Q: The target is a cupin from Methylophaga, with this sequence: MKHFSLWCLVSLIVFTGKLAADDQAYSGQNLLQSGVDVLGQPLVYPEGTPRITSDIITLAPGEAGKPHIHQIPMFAYVLSGSISVDYGEHGVRTFNAGEALLEAQNVVHFGFNPGSEPVSLLVVYIGSEDLPNASLP

The starting binder is a nanobody, numbered sequentially along its chain: QVQLVESGGGLVQPGGRLRLSCAASGFTSRIPLMQWYRQSPGTERELVAAILLPDDTTDYGDSVKGRFTISRDNAKTTVYLEMNSLKPEDTATYYCSAITAEGKYWGRGTQVTVSS

Backbone model:
């Protein structure tokens, strides 16, 4: 049973938990639902005029990006291959095709392709006109 | 000064074994990934094996899977490539590489020749 929340009982949604799962308009798979980033830090949406940016990022085998910081939330989904991300003293995490993450906010990191095949990622920067999507440390 | 030095290459008969070493020195940043690549004249460089640090998760190119093993010493300053069941097609210059926050580094390579 489920409700389409068309009526937006919304008001009290109160996320009591669990409705989940069964919004019935389509069959689907939940990839991620979280208020914290990959390092467990609470996400903070930027203030100001919204500006969403979405890119496909590709890294060849053994390729690495430069260290950078996101002041805004970034969602990522691995379309193919694998990517590893070095979060400095917080360690290295690896994400495989089909996995999603909310990238670390305000922590210097760089991604690299540890494998023998190209990696492709869908990224979505949840940003604002007042902030860059990434900056150098 | 940052340096990667490969050793252990040589001439070996088909079916033979070799162990390559890559000694890393001078690095002031962590090295989350070390890899072995190989290249024959006239071809593109090919990823052979990789090891993620500190957990030692490994991966291999399809042509060497099951025959080659990447590993490292306890001090984590040397990475090895154990090569078994060598074939003439494995003849190449083998290069060690390391990735850090400052960039990707390469050794000068060591030659492996598999010939009867």
């Amino acid at each position: 049973m489920k409700h389409f929340s068309l009526w937006c009982l919304v008001s009290l949604i109160v996320f009591t938990g669990k409705l989940a799962a069964d919004d019935q308009a389509y069959s689907g798979q939940n990839l991620l639902q979280s208020g914290v980033d990959v390092l467990g830090q609470p996400l903070v949406y930027p203030e100001g005029t919204p500006r969403i940016t979405s890119d496909i990022i590709t890294l060849a085998p053994g390729e690495a990006g430069k260290p950078h910081i996101h002041q805004i939330p970034m969602f990522a989904y691995v379309l193919s291959g694998s990517i590893s991300v070095d979060y400095g003293e917080h360690g290295v995490r690896t994400f495989n095709a089909g996995e999603a993450l909310l990238e670390a906010q305000n922590v210097v990191h760089f991604g690299f392709n540890p494998g023998s095949e190209p990696v492709s990622l869908l990224v979505v920067y949840i940003g604002s006109e007042d902030l860059p999507n990434a900056s150098l440390p | 000064q940052v340096q990667l030095v490969e050793s252990g290459g040589g001439l070996v008969q088909p079916g033979g074994r070799l162990r390559l070493s890559c000694a890393a020195s001078g690095f002031t940043s962590r090295i989350p990934l070390m890899q072995w690549y190989r290249q024959s004249p006239g071809t593109e460089r090919e990823l052979v094996a990789a090891i993620l640090l500190p957990d030692d998760t490994t991966d291999y190119g399809d042509s060497v899977k099951g025959r080659f093993t990447i590993s490292r010493d306890n001090a984590k300053t040397t990475v090895y490539l154990e090569m078994n069941s060598l074939k003439p097609e494995d003849t190449a210059t083998y290069y060690c590489s390391a990735i850090t926050a400052e960039g990707k580094y390469w050794g000068r390579g060591t030659q492996v020749t598999v010939s009867s």

A: Every structure and binding effect discussed here is computed, not measured.

Q: Is mutating the binder's proline 32 to valine harmful or helpful to the complex?

A: Very helpful, the predictions say. In CDR1, Val32 keeps proline's contacts with target Asp86 and Phe112 and adds Phe110, so its branched, nonpolar side chain may fit these rings better. Elsewhere, binder Pro54 gains target Val92 and binder Asp59 gains target Gly115 and Ser116, while binder Arg30 loses some packing. This becomes the best design so far.

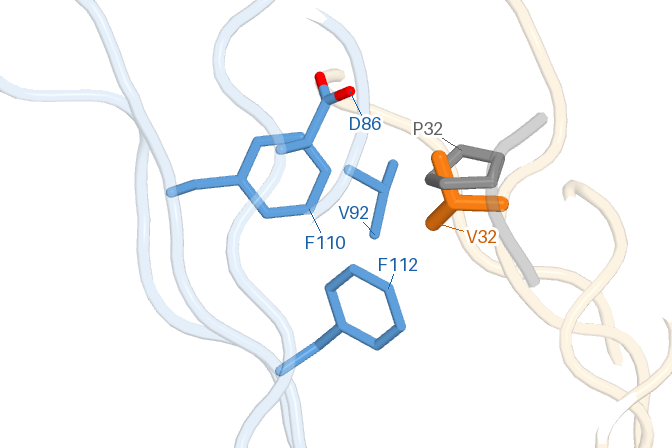
Proline 32 to valine near target Asp86, Val92, Phe110 and Phe112, with the old side chain gray, the new one orange and the target blue. Here and below, any dashes link polar atoms that lie close in one sampled model; the text follows the consensus of the predictions, so the two can differ.

Q: Does proline 54 to arginine compromise binding relative to that design?

A: No, predicted binding is about the same. Both CDR2 residues rest against target Val92. Arginine adds a hydrogen bond to its backbone without evident benefit, and is not kept.

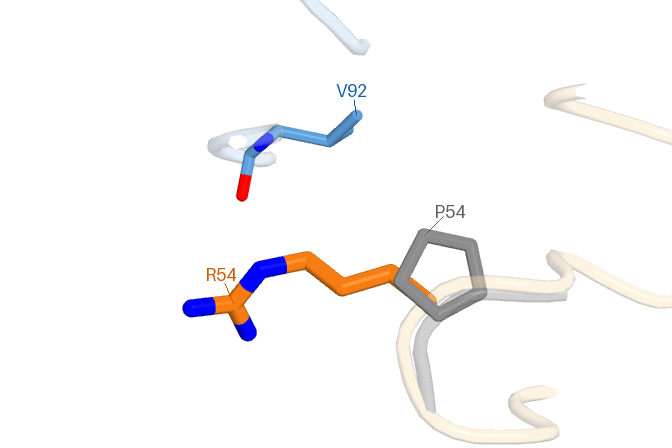
Proline 54 to arginine, beside target Val92.

Q: True or false: alanine 101 to serine would boost affinity.

A: False; predicted affinity stays level. Either small CDR3 residue touches target Phe110, and the hydroxyl finds no new partner on the target. Alanine stays.

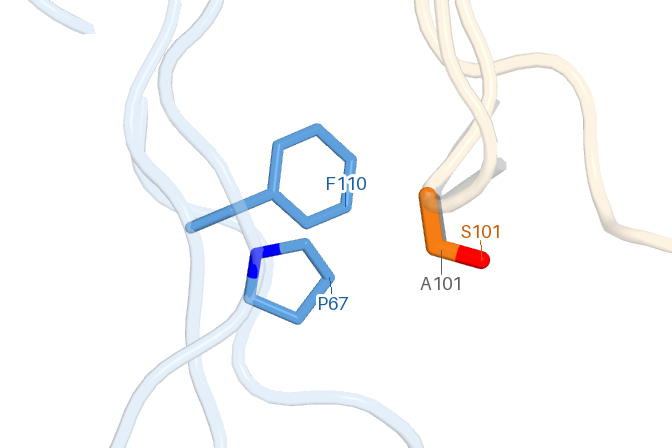
Alanine 101 to serine, with target Pro67 and Phe110.

Q: Is aspartate 59 to serine likely to harm binding?

A: No, it is predicted to be neutral. In CDR2, Asp59 lies against target Gly115 and Ser116, hydrogen bonding to the latter. Serine keeps Gly115 and bonds to the backbone of target Pro114 instead, perhaps an even trade. Aspartate stays.

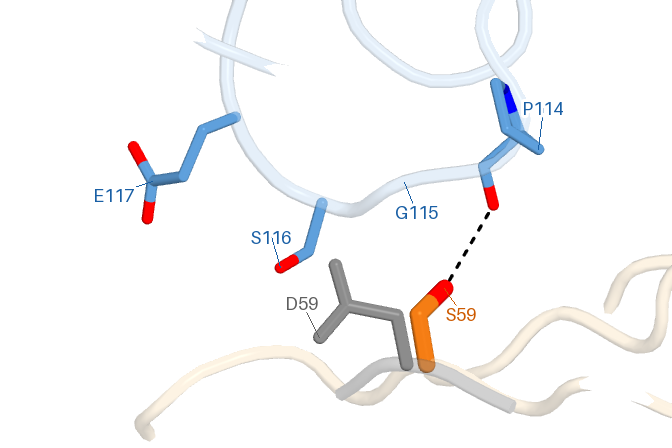
Aspartate 59 to serine, along target Pro114 through Glu117.

Q: Are aspartate 56 to glycine and isoleucine 99 to leucine together harmful or helpful?

A: Helpful, by prediction. CDR2 position 56 has no lasting target contact either way. In CDR3, position 99 keeps target Ala64 and exchanges Gly62 for Phe112, a good nonpolar partner for leucine. That may explain the gain, though neither mutation is tested alone. Both carry forward into the best design so far.

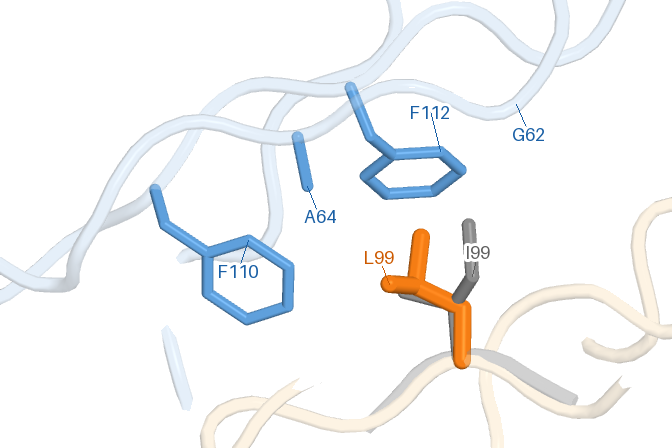
Isoleucine 99 to leucine, with target Gly62, Ala64, Phe110 and Phe112.

Q: Do leucine 33 to glutamine and alanine 101 to tyrosine compromise binding relative to that design?

A: Yes, predicted binding is weaker. In CDR1, Leu33 sits against target Phe112 and Pro114; glutamine keeps Phe112 but replaces the Pro114 packing with a hydrogen bond to its backbone. Binder Tyr101 leaves target Phe110 for Pro67 and Val108. Either loss of packing could matter, and neither mutation is kept.

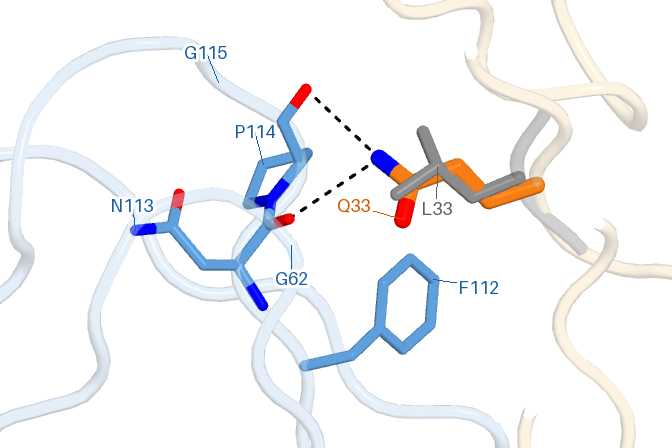
Leucine 33 to glutamine, near target Phe112, Asn113 and Pro114.

Q: True or false: leucine 52 to isoleucine with leucine 99 to methionine would boost affinity.

A: False; computed affinity falls sharply. Both keep their old contacts, with Ile52 in CDR2 adding target Val92 and Pro114, and Met99 adding target Gly62 and Glu63. Binder Gln35 and Leu47 also gain contacts, but binder Asp59 loses target Gly115 and its hydrogen bonds to Ser116. Serine at 59 gave up those bonds harmlessly, so the contacts don't readily explain the drop. Both leucines stay.

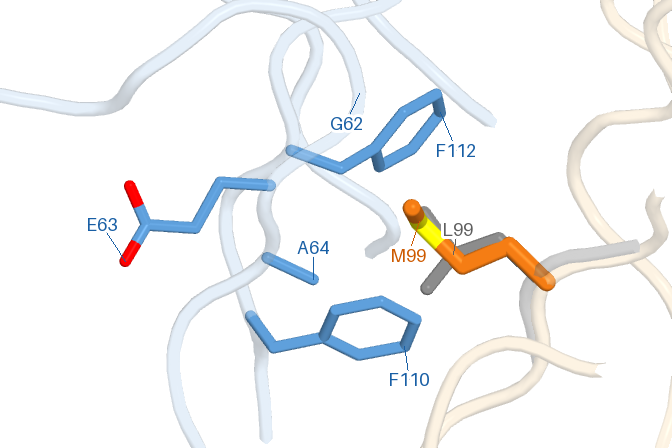
Leucine 99 to methionine, with target Gly62, Glu63, Ala64 and Phe112.

Q: Are arginine 30 to leucine and glutamine 35 to histidine likely to be harmful?

A: Yes, the expected harm is large. In CDR1, Arg30 forms a salt bridge with target Asp86 and a hydrogen bond to the Gly88 backbone. Leucine can make neither and loses steady contact. Binder position 35 only grazes the target either way, so losing arginine is the likelier cause. The variant is dropped.

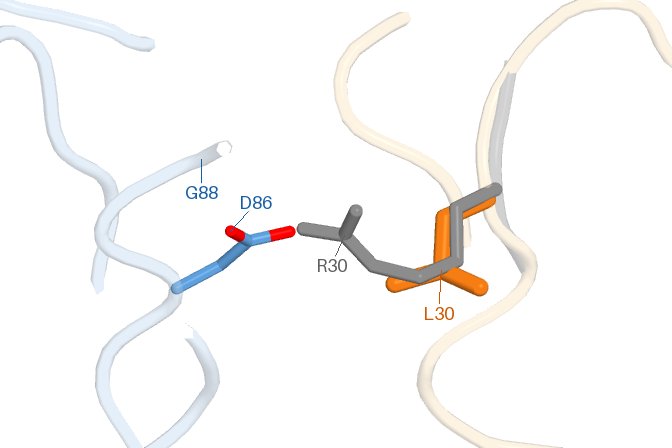
Arginine 30 to leucine, beside target Asp86 and Gly88.

Q: Is leucine 52 to glycine with aspartate 59 to glutamate harmful or helpful?

A: Very harmful in the predictions. Glycine has no side chain to replace Leu52 against target Phe112. The longer Glu59 still bonds to target Ser116, but no longer to its backbone, and binder Tyr60 loses its own bond to that serine. Binder Arg30 regains packing with target Gly88, apparently too little to compensate. Either mutation may be responsible, and neither is kept.

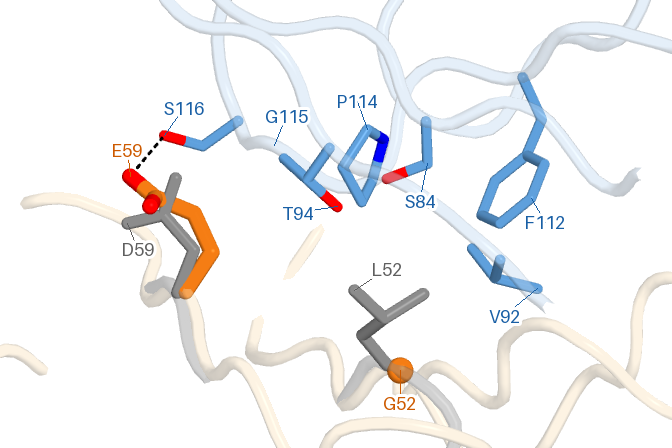
Leucine 52 to glycine and aspartate 59 to glutamate, with target Phe112, Gly115 and Ser116.

Q: Do valine 32 to isoleucine and threonine 100 to serine compromise binding?

A: Yes, modelled binding is far weaker. Ile32 touches the same target residues as valine, and CDR3 position 100 only brushes target Phe110 before and after. However, binder Ala101 loses its contact with that ring. The larger isoleucine might crowd the site, or serine might loosen the loop. Both are discarded.

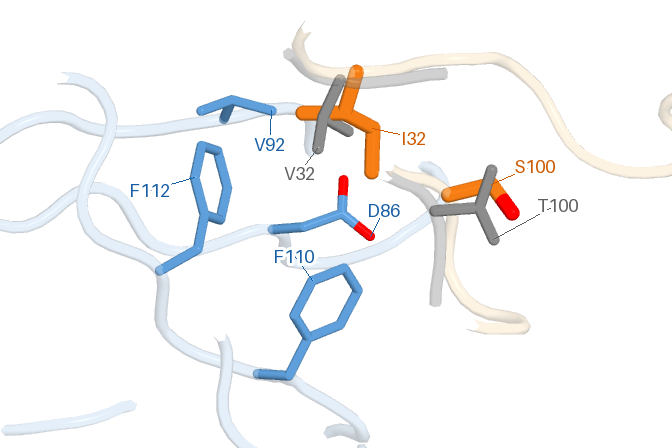
Valine 32 to isoleucine and threonine 100 to serine, near target Asp86, Phe110 and Phe112.

Q: True or false: leucine 33 to valine with alanine 101 to phenylalanine would boost affinity.

A: False; predicted affinity drops steeply. The shorter Val33 keeps target Phe112 but misses Pro114. Binder Phe101 keeps target Phe110 and adds Pro67 and Val108, while binder Asp59 loses packing against target Ser116. Lost reach at 33 or added bulk at 101 could be the cause, and neither carries forward.

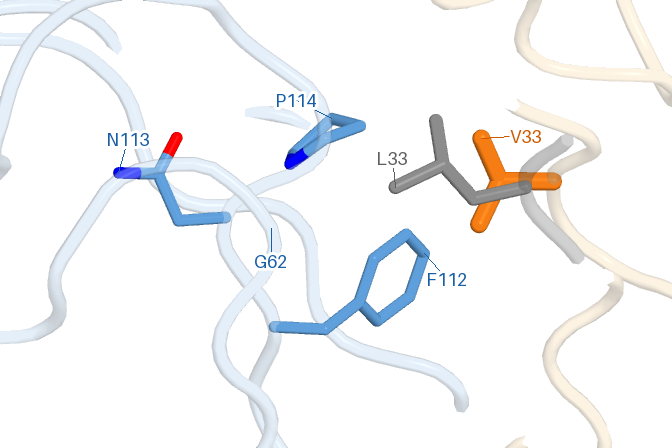
Leucine 33 to valine, near target Phe112, Asn113 and Pro114.

Q: Is leucine 33 to valine likely to be harmful when paired with proline 54 to leucine?

A: Yes, it is predicted to be very harmful. Leu33 ordinarily meets target Phe112 and Pro114, and binder Pro54 meets target Val92. This variant cannot be placed reliably on the target, so there are no new contacts to interpret. It is set aside.

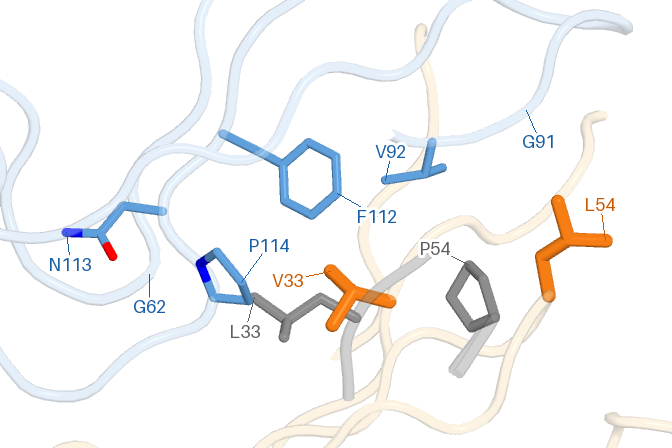
Leucine 33 to valine and proline 54 to leucine, with target Val92, Phe112 and Pro114.

Q: Are leucine 33 to phenylalanine and aspartate 59 to arginine harmful or helpful?

A: Strongly harmful, as computed. Larger side chains might not fit where Leu33 meets target Phe112 and Pro114, or where Asp59 meets target Gly115 and Ser116. That is conjecture, because the modelled arrangement is uncertain. Neither is kept.

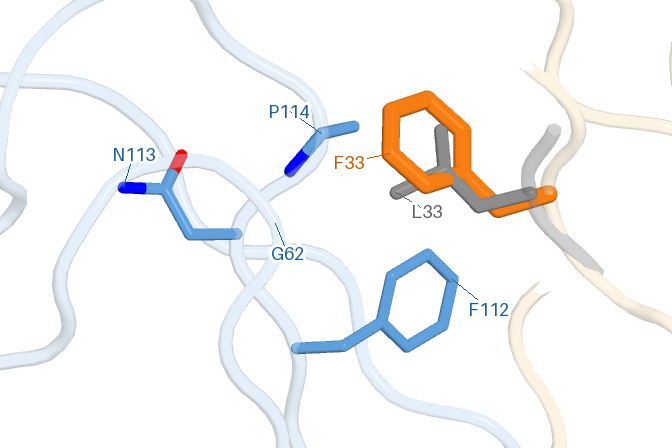
Leucine 33 to phenylalanine, near target Phe112, Asn113 and Pro114.

Q: Do leucine 99 to proline and lysine 104 to valine compromise binding?

A: Yes, severely, by prediction. In CDR3, Leu99 lies against target Ala64 and Phe112, whereas Lys104 only skims target Pro61 and Gly62. Proline could remove that packing or distort the loop, but no dependable binding geometry emerges to confirm it. The variant is dropped.

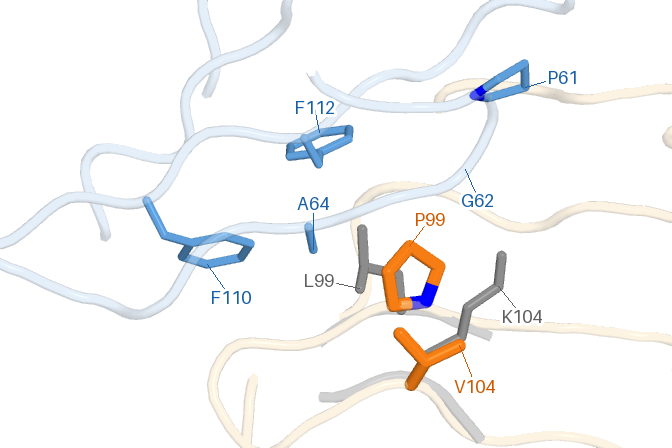
Leucine 99 to proline and lysine 104 to valine, with target Pro61, Gly62, Ala64 and Phe112.

Q: True or false: leucine 52 to glutamate would boost affinity.

A: False; expected affinity goes down. Glutamate hydrogen bonds to target Ser84 and touches Pro114, but gives up Phe112. A charged group probably suits this largely nonpolar patch less well, and leucine stays.

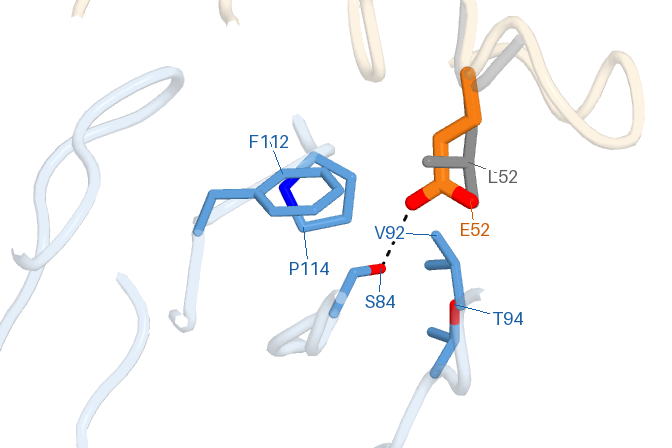
Leucine 52 to glutamate, with target Ser84, Phe112 and Pro114.

Q: Is alanine 101 to serine likely to be harmful now that the binder has Gly56 and Leu99?

A: No, it is again predicted to be neutral. Serine rests against target Phe110 just as alanine does, and alanine is retained.

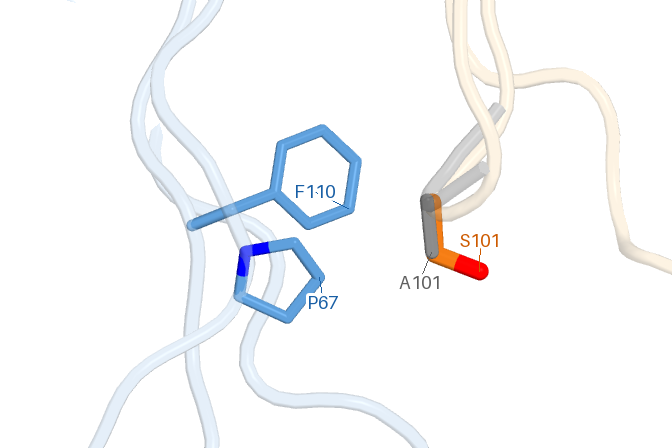
Alanine 101 to serine, beside target Pro67 and Phe110.

Q: Which design is best overall?

A: The one combining proline 32 to valine, aspartate 56 to glycine and isoleucine 99 to leucine. It is predicted to bind far better than the starting design, with a confidently modelled interface.

Its sequence is: QVQLVESGGGLVQPGGRLRLSCAASGFTSRIVLMQWYRQSPGTERELVAAILLPDGTTDYGDSVKGRFTISRDNAKTTVYLEMNSLKPEDTATYYCSALTAEGKYWGRGTQVTVSS

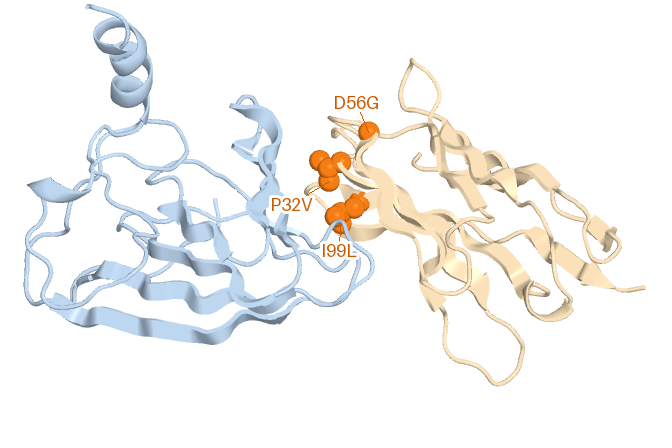
The final complex, with the target pale blue, the binder pale orange and the mutated side chains as orange spheres.

Q: What does this target want from a binder?

A: The predictions favor closely fitted nonpolar side chains around target Phe110, Phe112 and Pro114: valine at binder position 32, leucines at 33, 52 and 99, and a small alanine or serine at 101. Around that patch, they favor binder Arg30 pairing with target Asp86, and aspartate or serine at 59 hydrogen bonding to the target loop from Pro114 to Ser116. Binder position 54 accepts proline or arginine against target Val92.

They argue against glutamate at 52 and, less certainly because the mutations come in pairs, against removing Arg30, replacing those leucines, or adding bulk at 32 or 101. Even conservative swaps that add contacts can weaken predicted binding, so fit appears to matter more than how many residues a side chain touches.